Fitting a minibinder to a Streptomyces nucleoside deaminase

The site we are looking at poses a mixed chemical problem. On this nucleoside deaminase from Streptomyces, aromatic side chains lie among stretches of exposed backbone, with charges of both signs close by. A binder has to cover the rings while offering suitable partners to the polar groups it buries along the way. Ours is a helical minibinder of 68 residues. Every structure and every effect on binding that we discuss is computed, and none is measured.

The target sequence: MESIDAETARAWLATAVAEARAGLAEGGVPVGAALYGADGTLLGRGRNRRVQDGDPSVHAETAAFRAAGRQRSYRGTTMVTTLSPCWYCSGLVRQFGIPRVVIGEAATFHGGHDWLAEHGVRIVLLDDPECAAMMRDFIARDTKGFYKEQSGFKK

The starting binder: GEEEKARELLGPDDEHLRMQFEEMEMMMKEFKKDYEKYGKEDERVRNNYSFFLFIFREMINYIIRKKS

Predicted complex (target, then binder):
Amino acid sequence: MESIDAETARAWLATAVAEARAGLAEGGVPVGAALYGADGTLLGRGRNRRVQDGDPSVHAETAAFRAAGRQRSYRGTTMVTTLSPCWYCSGLVRQFGIPRVVIGEAATFHGGHDWLAEHGVRIVLLDDPECAAMMRDFIARDTKGFYKEQSGFKK
Amino acid sequence: GEEEKARELLGPDDEHLRMQFEEMEMMMKEFKKDYEKYGKEDERVRNNYSFFLFIFREMINYIIRKKS
Repeated sequence: MESIDAETARAWLATAVAEARAGLAEGGVPVGAALYGADGTLLGRGRNRRVQDGDPSVHAETAAFRAAGRQRSYRGTTMVTTLSPCWYCSGLVRQFGIPRVVIGEAATFHGGHDWLAEHGVRIVLLDDPECAAMMRDFIARDTKGFYKEQSGFKK
Repeated sequence: GEEEKARELLGPDDEHLRMQFEEMEMMMKEFKKDYEKYGKEDERVRNNYSFFLFIFREMINYIIRKKS
């Protein structure tokens, strides 16, 4: 798997950030994702809809994956997400053979990306301050407390 | 079982991993509810539950390997 240059990684992250912002504006968890093909084509994008849909299984990564539709192969693809992928979405990355993940931040949540790295997935962690700030802002404003109580996100 | 063993191996210093384990436990309840309601008639519901269980097993194995 070729390295991704920082300019491209940040440009692709911007797509996921736009989804995260839209999610936040909807009152949802501000996590966004996008799937890029080997040739750099945007295949799909999406956002976490846990709050909006009342469904904890609707993650940004699964939404982006579904929006991309059926692909013959995921070789050379990149999953881009504003937040470290949870273990479920990390499993999706491995199951379909997605070889690279670009992550906006892992400060507010540390999912399965160490496990992914152990299994040969290239991890690009950008430590993007906007991604982290959106998550911290959401956690601070969680009026029902459900997300704080059940998720362990740091404030 | 191994799920309980994994849970017991997670200490206070494993904050993120413990919270992720708890998230997976919550997701299991939702996938199981869908499976019980629709699993006989909907192949996608059955497949989603099976895939989830496989990933949860992988997480359990990871925890046991790293913490025991």

At the outset, the binder presents its second and third helices to the site. From helix 2, H16 and Q20 lie against the target's F109 and hydrogen-bond to its backbone, at H110 and W87 respectively. Further along, E23 pairs with the target's R50, while M27 and F31 rest on its Y88. From helix 3, F51, F52, I55, E58, M59 and Y62 spread over a patch that includes the target's W87, Y88, G91 and W115, and K66 pairs with its E118. Each variant makes one change to the incumbent, the best design so far, and is judged against it.

1. We begin in helix 2 with M19->Y, which ranks about the same as the starting design. The methionine has no consistent partner, whereas the tyrosine reaches the target's S151 and G152. Meanwhile, the binder's Q20 stops resting against the target's W87, and its F31 loses the target's Y88. The new contact may simply be offset by those losses, and we keep the methionine.

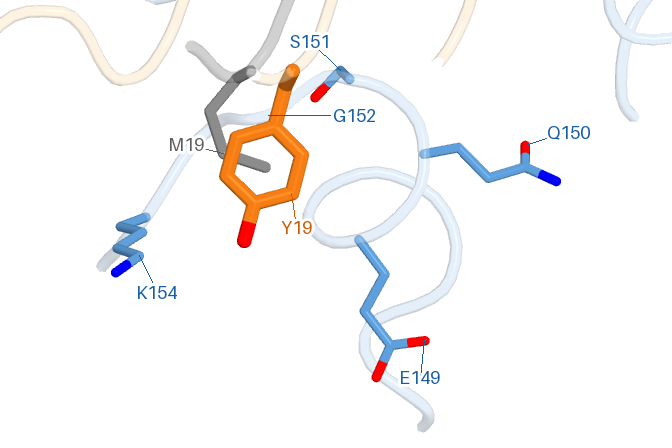
M19->Y near the target's Q150, S151 and G152, with the old side chain in gray, the new one in orange and target residues in blue. Throughout, dashed lines are the polar contacts of just the one model drawn; the text counts only contacts that most of the models share.

2. M26->K, also in helix 2, is predicted to be tolerated, with no real gain or loss. Neither side chain stays in touch with the target in this comparison. Exchanging a greasy side chain for a charged one presumably matters little when there is no partner to notice the difference. The incumbent stays.

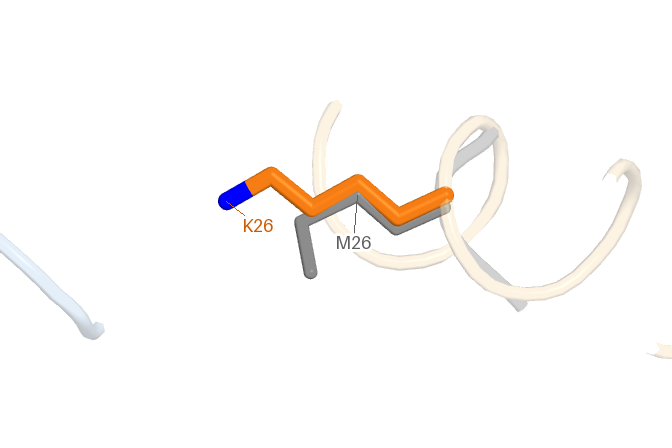
M26->K, with the old binder laid onto the new pose and no target residue near enough to be drawn.

3. Moving to helix 3, F54->W gives a far better predicted binder. The phenylalanine only grazes the target's Q95, but the tryptophan settles against its G91 and R94. Glycine leaves room for a broad ring to approach a helix, and arginine offers a long, flat-tipped side chain to lie along, so the larger ring probably fills space that the smaller one leaves open. The gain comes even though the binder's Q20 loses its side-chain packing with the target's W87 and its E23 loses the salt bridge to R50. This variant becomes the incumbent, and W54 is carried forward.

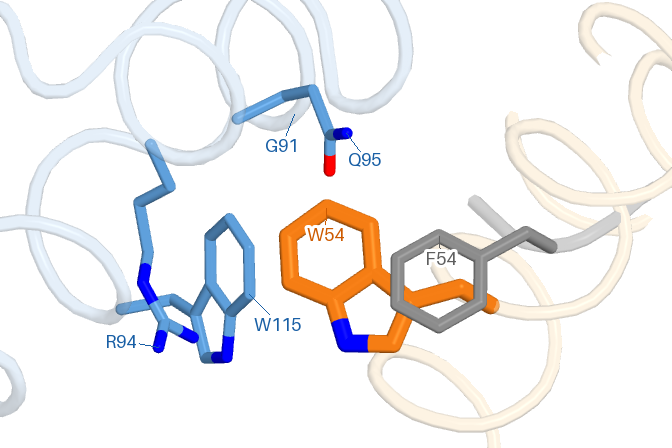
F54->W beside the target's G91, R94, Q95 and W115.

4. One turn along helix 3, E58->H ranks worse. In the incumbent, this glutamate does double duty, lying against the target's W115 and forming a salt bridge with its R94. Histidine preserves the tryptophan contact, but it has no negative charge to offer the arginine. The missing salt bridge is the likely cost, and E58 stays.

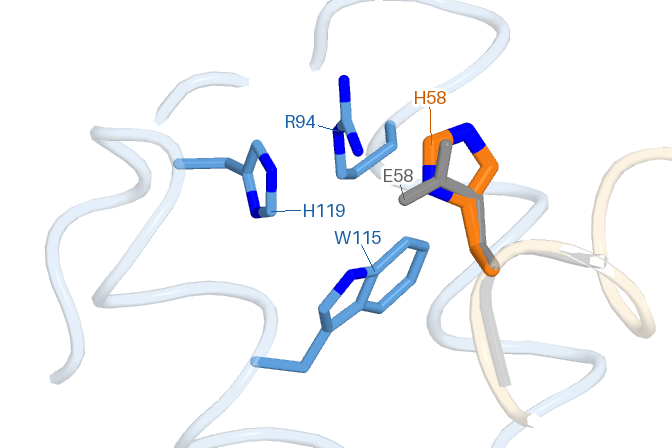
E58->H among the target's R94, W115 and H119.

5. Next door, M59->L leaves the ranking essentially unchanged. Both side chains rest on the target's W87, as we might expect of nonpolar residues of similar size. Elsewhere, the binder's M19 picks up the target's F109 and its E23 regains R50, while its L17 leaves W87 and its E58 loses the bridge to R94. With no net benefit from this reshuffling, we retain methionine.

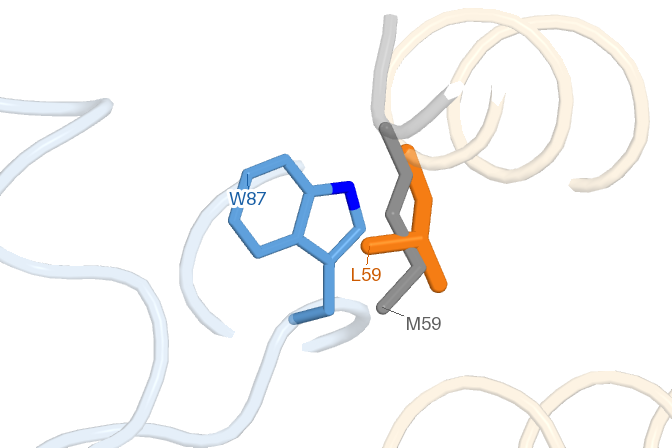
M59->L next to the target's W87.

6. At the same position, M59->E is predicted to be severely damaging. Where methionine covers part of the target's W87, the glutamate variant yields no reliable bound arrangement, so we have no new contacts to read. A plausible explanation is that a carboxylate pressed against a tryptophan gives up its water and gets little in return. Taken with the leucine result, this suggests that position 59 needs nonpolar character more than one exact shape. The change is discarded.

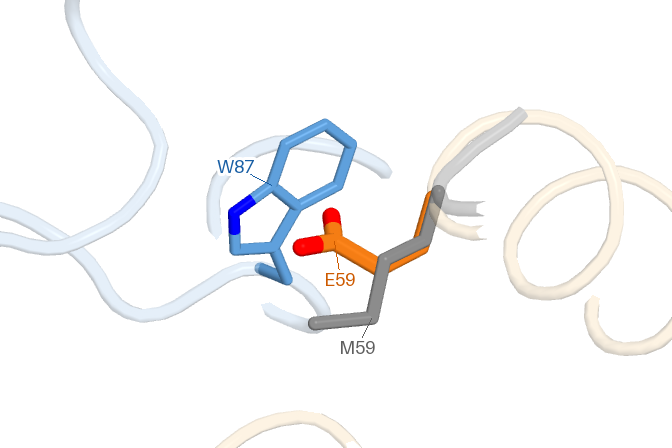
M59->E by the target's W87, with the variant laid onto the earlier design's pose.

7. Back in helix 2, Q20->I is expected to be a much weaker binder. The incumbent's glutamine lies against the target's F109 and hydrogen-bonds to the backbone of W87 and H110. With isoleucine, the complex cannot be placed with any confidence. An isoleucine side chain cannot make those hydrogen bonds, so we infer that this pocket needs a polar group despite its aromatic surroundings. Q20 remains.

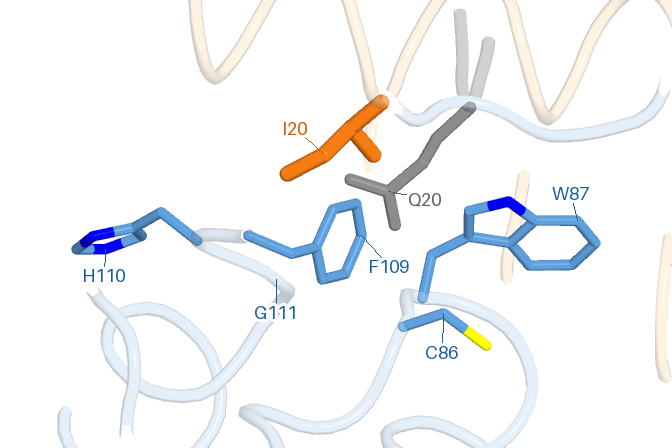
Q20->I amid the target's C86, W87, F109, H110 and G111.

8. E58->F, in helix 3, ranks far worse. Glutamate's salt bridge with the target's R94 and its contact with W115 give way to a model too uncertain to interpret. Phenylalanine might seem a natural neighbor for tryptophan, but like histidine it removes the acid, and its bulk may be awkward here as well. We stay with the incumbent.

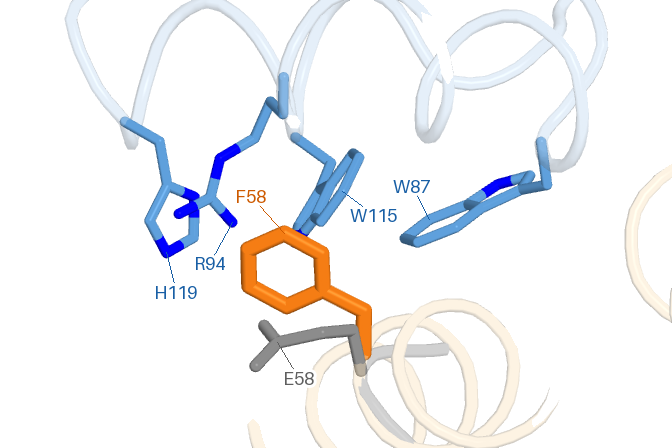
E58->F near the target's W87, R94, W115 and H119, with the variant laid onto the earlier design's pose.

9. Further along helix 3, Y62->R makes a far poorer predicted binder. The tyrosine touches both W87 and W115 of the target. Arginine still reaches both and adds a salt bridge to the target's E118, while the binder's E23 regains R50 and its L17 loses W87. Those contacts do not explain so large a drop. Perhaps a flexible, charged chain covers the tryptophans less well than a rigid ring does. We keep Y62.

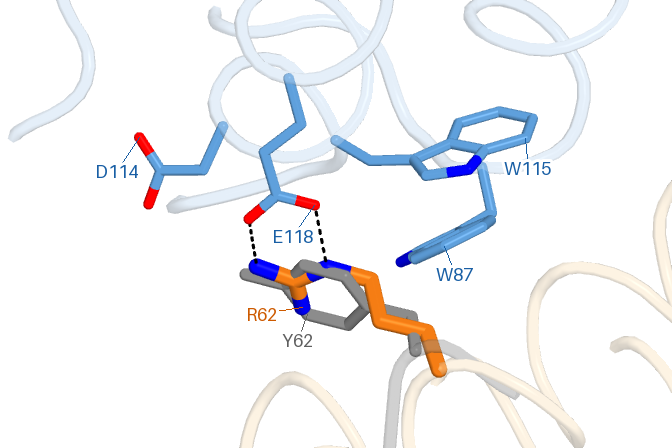
Y62->R alongside the target's W87, D114, W115 and E118.

10. In helix 2, E23->D is predicted to make little difference. The incumbent's glutamate merely brushes the target's Q150. The shorter aspartate lies against S151 and hydrogen-bonds to the backbone of G152. These contacts with the target's tail bring no evident benefit, possibly because an exposed hydrogen bond only replaces one made with water. The change is not adopted.

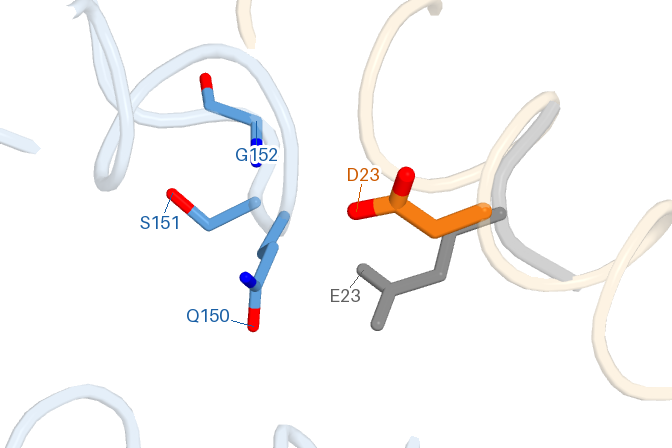
E23->D close to the target's Q150, S151 and G152.

11. With F31->M, again in helix 2, the variant ranks level with the incumbent. Although F31 touches the target's Y88 in the starting design, it has no lasting contact in the incumbent, and methionine finds none either. The binder's nearby M27 slips off Y88 at no apparent cost. This position seems peripheral, and phenylalanine stays.

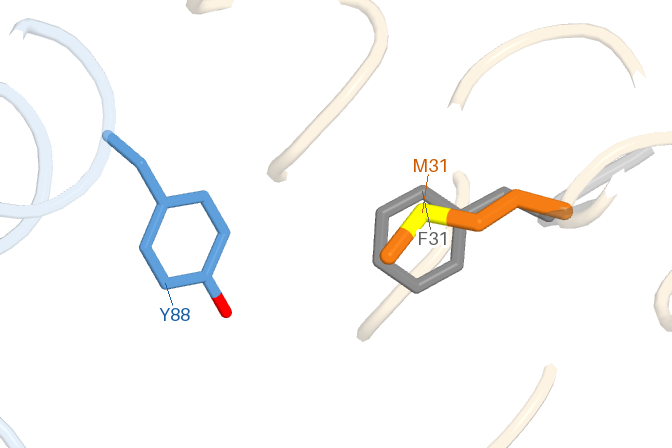
F31->M in the neighborhood of the target's Y88.

12. Near the end of helix 3, R65->Y is predicted to be damaging. Arginine forms a salt bridge with the target's E118, and tyrosine finds no regular partner in its place. The binder's E23 recovers its pairing with the target's R50, but that evidently does not compensate. Positive charge appears to be what matters here, so R65 is retained.

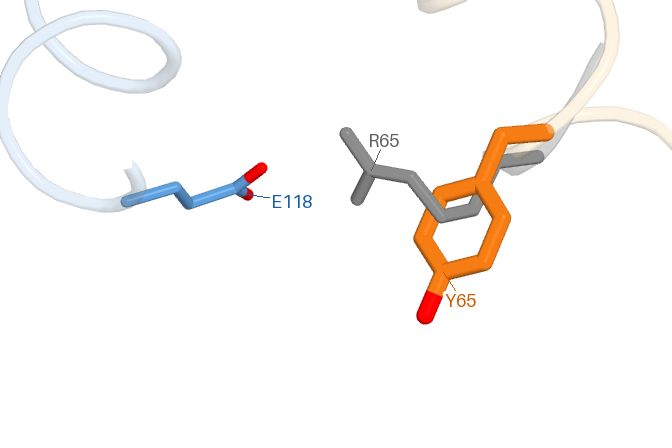
R65->Y and the target's E118.

13. The neighboring change, K66->Y, is expected to give a weaker binder too. Lysine pairs with the same target glutamate, E118, and once more the tyrosine makes no sustained contact while the binder's E23 regains R50. Since replacing either basic residue hurts, the two seem to contribute jointly, with neither fully covering for the other. The incumbent holds.

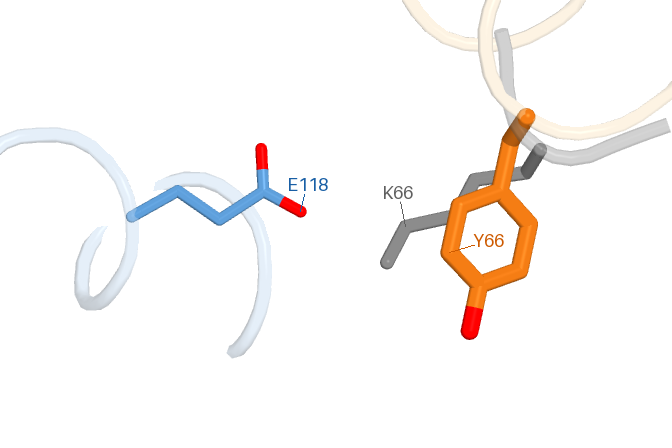
K66->Y and the target's E118.

14. E58->R, in helix 3, gives a much poorer predicted binder. Contact with the target's W115 survives, but the salt bridge to its R94 is gone, and a positive side chain now sits near a positive partner. Repulsion would be a reasonable explanation for the size of the loss. Histidine, phenylalanine and arginine all lack the negative charge and all rank below glutamate, which we keep.

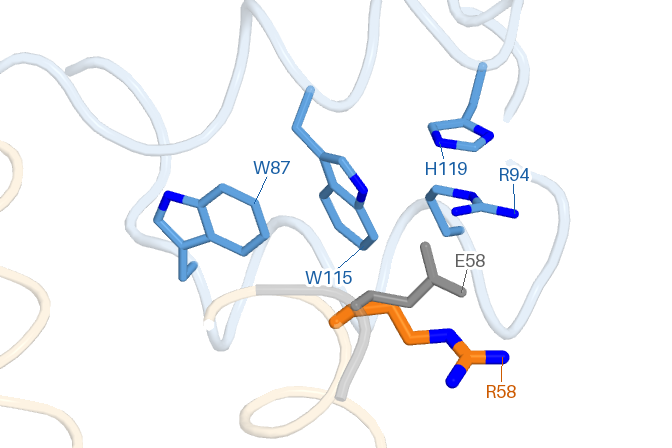
E58->R among the target's W87, R94, W115 and H119.

15. In helix 2, Q20->N is predicted to be advantageous. Asparagine keeps the amide on a shorter stalk. It retains the hydrogen bond to the backbone of the target's H110 and the contact with F109, and it rests against W87 instead of bonding to that residue's backbone. Around it, the binder's M19 gains the target's F109 and F153 and its E23 regains R50, while L17 loses W87 and W54 loses G91 and R94. The shorter amide may let helix 2 seat more closely while supplying the polarity that isoleucine lacks. This is the new incumbent, carrying both N20 and W54.

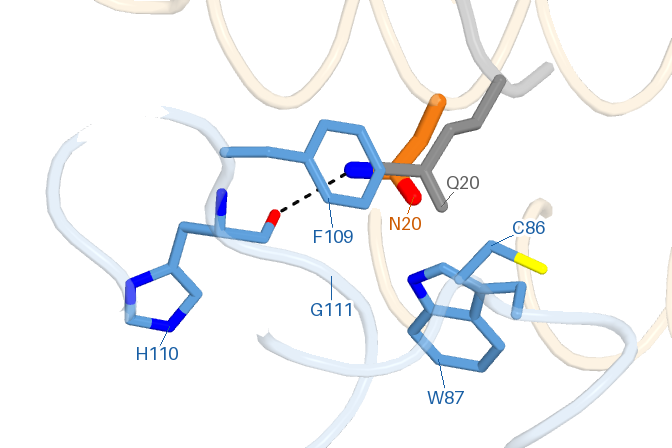
Q20->N amid the target's C86, W87, F109, H110 and G111.

16. I55->R, in helix 3, ranks worse than that incumbent. Isoleucine sits against the target's W87 and G91. Arginine leaves W87, runs along Y88, G91 and L92, and hydrogen-bonds to Q95 and the backbone of Y88. The binder also gains contacts from N20 to the target's W87 backbone, M27 to H59 and W54 to R94, while E30 loses P56 and F51 loses Y88. The richer network does not account for the outcome, though uncovering W87 and burying a charge without an acidic partner may outweigh it. I55 stays.

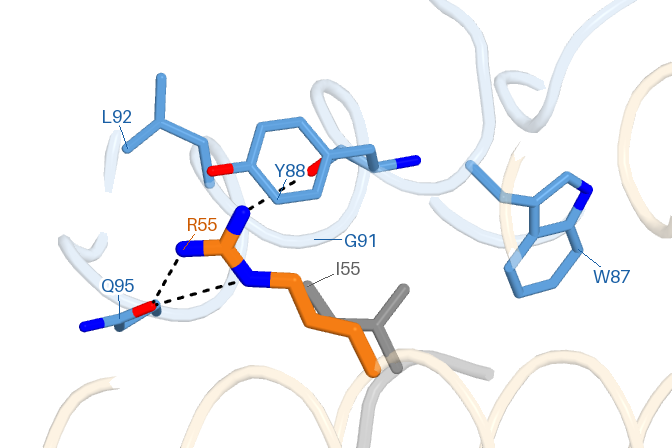
I55->R near the target's W87, Y88, G91, L92 and Q95.

The best design overall is variant 15, which combines F54->W with Q20->N. It ranks far better than the starting design, and its interface is predicted with confidence.

The final binder: GEEEKARELLGPDDEHLRMNFEEMEMMMKEFKKDYEKYGKEDERVRNNYSFFLWIFREMINYIIRKKS

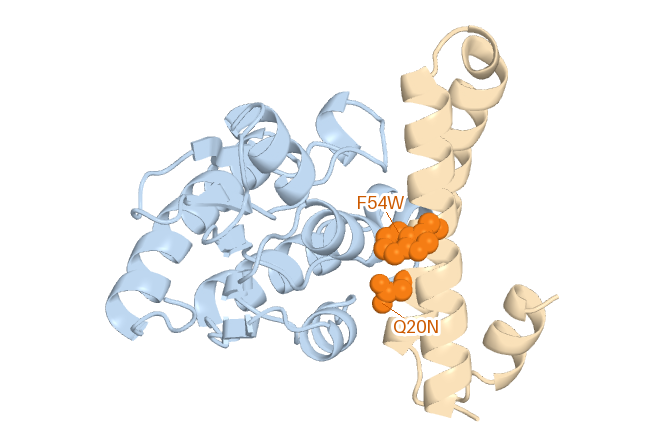
The whole final complex, with the target in pale blue, the binder in pale orange and the side chains that differ from the start as orange spheres.

So what does this target want from a binder? The predictions favor nonpolar cover over its W87, Y88 and W115. On the binder, that means isoleucine over arginine at 55, methionine or leucine at 59, and tyrosine over arginine at 62, with M24, M27, F51 and F52 adding contacts that go untested. They strongly favor tryptophan over phenylalanine at 54, although its contacts with the target's G91 and R94 do not persist in the final model, which leaves the reason uncertain.

They also favor precisely placed polar groups. Binder position 20 does best with a short amide that reaches the target's H110 backbone, alongside the binder's H16. Position 58 prefers glutamate, probably for the target's R94, though that bridge comes and goes between models. Positions 65 and 66 prefer positive charges facing the target's E118. The changes tried at 19, 23, 26 and 31 make little difference.

What the predictions disfavor is putting charge into the binder's nonpolar cover, or exchanging its amide and its charged anchors for greasy, aromatic or oppositely charged side chains. At this site, extra contacts alone do not make a better predicted binder, and each side chain has to suit the chemistry it faces.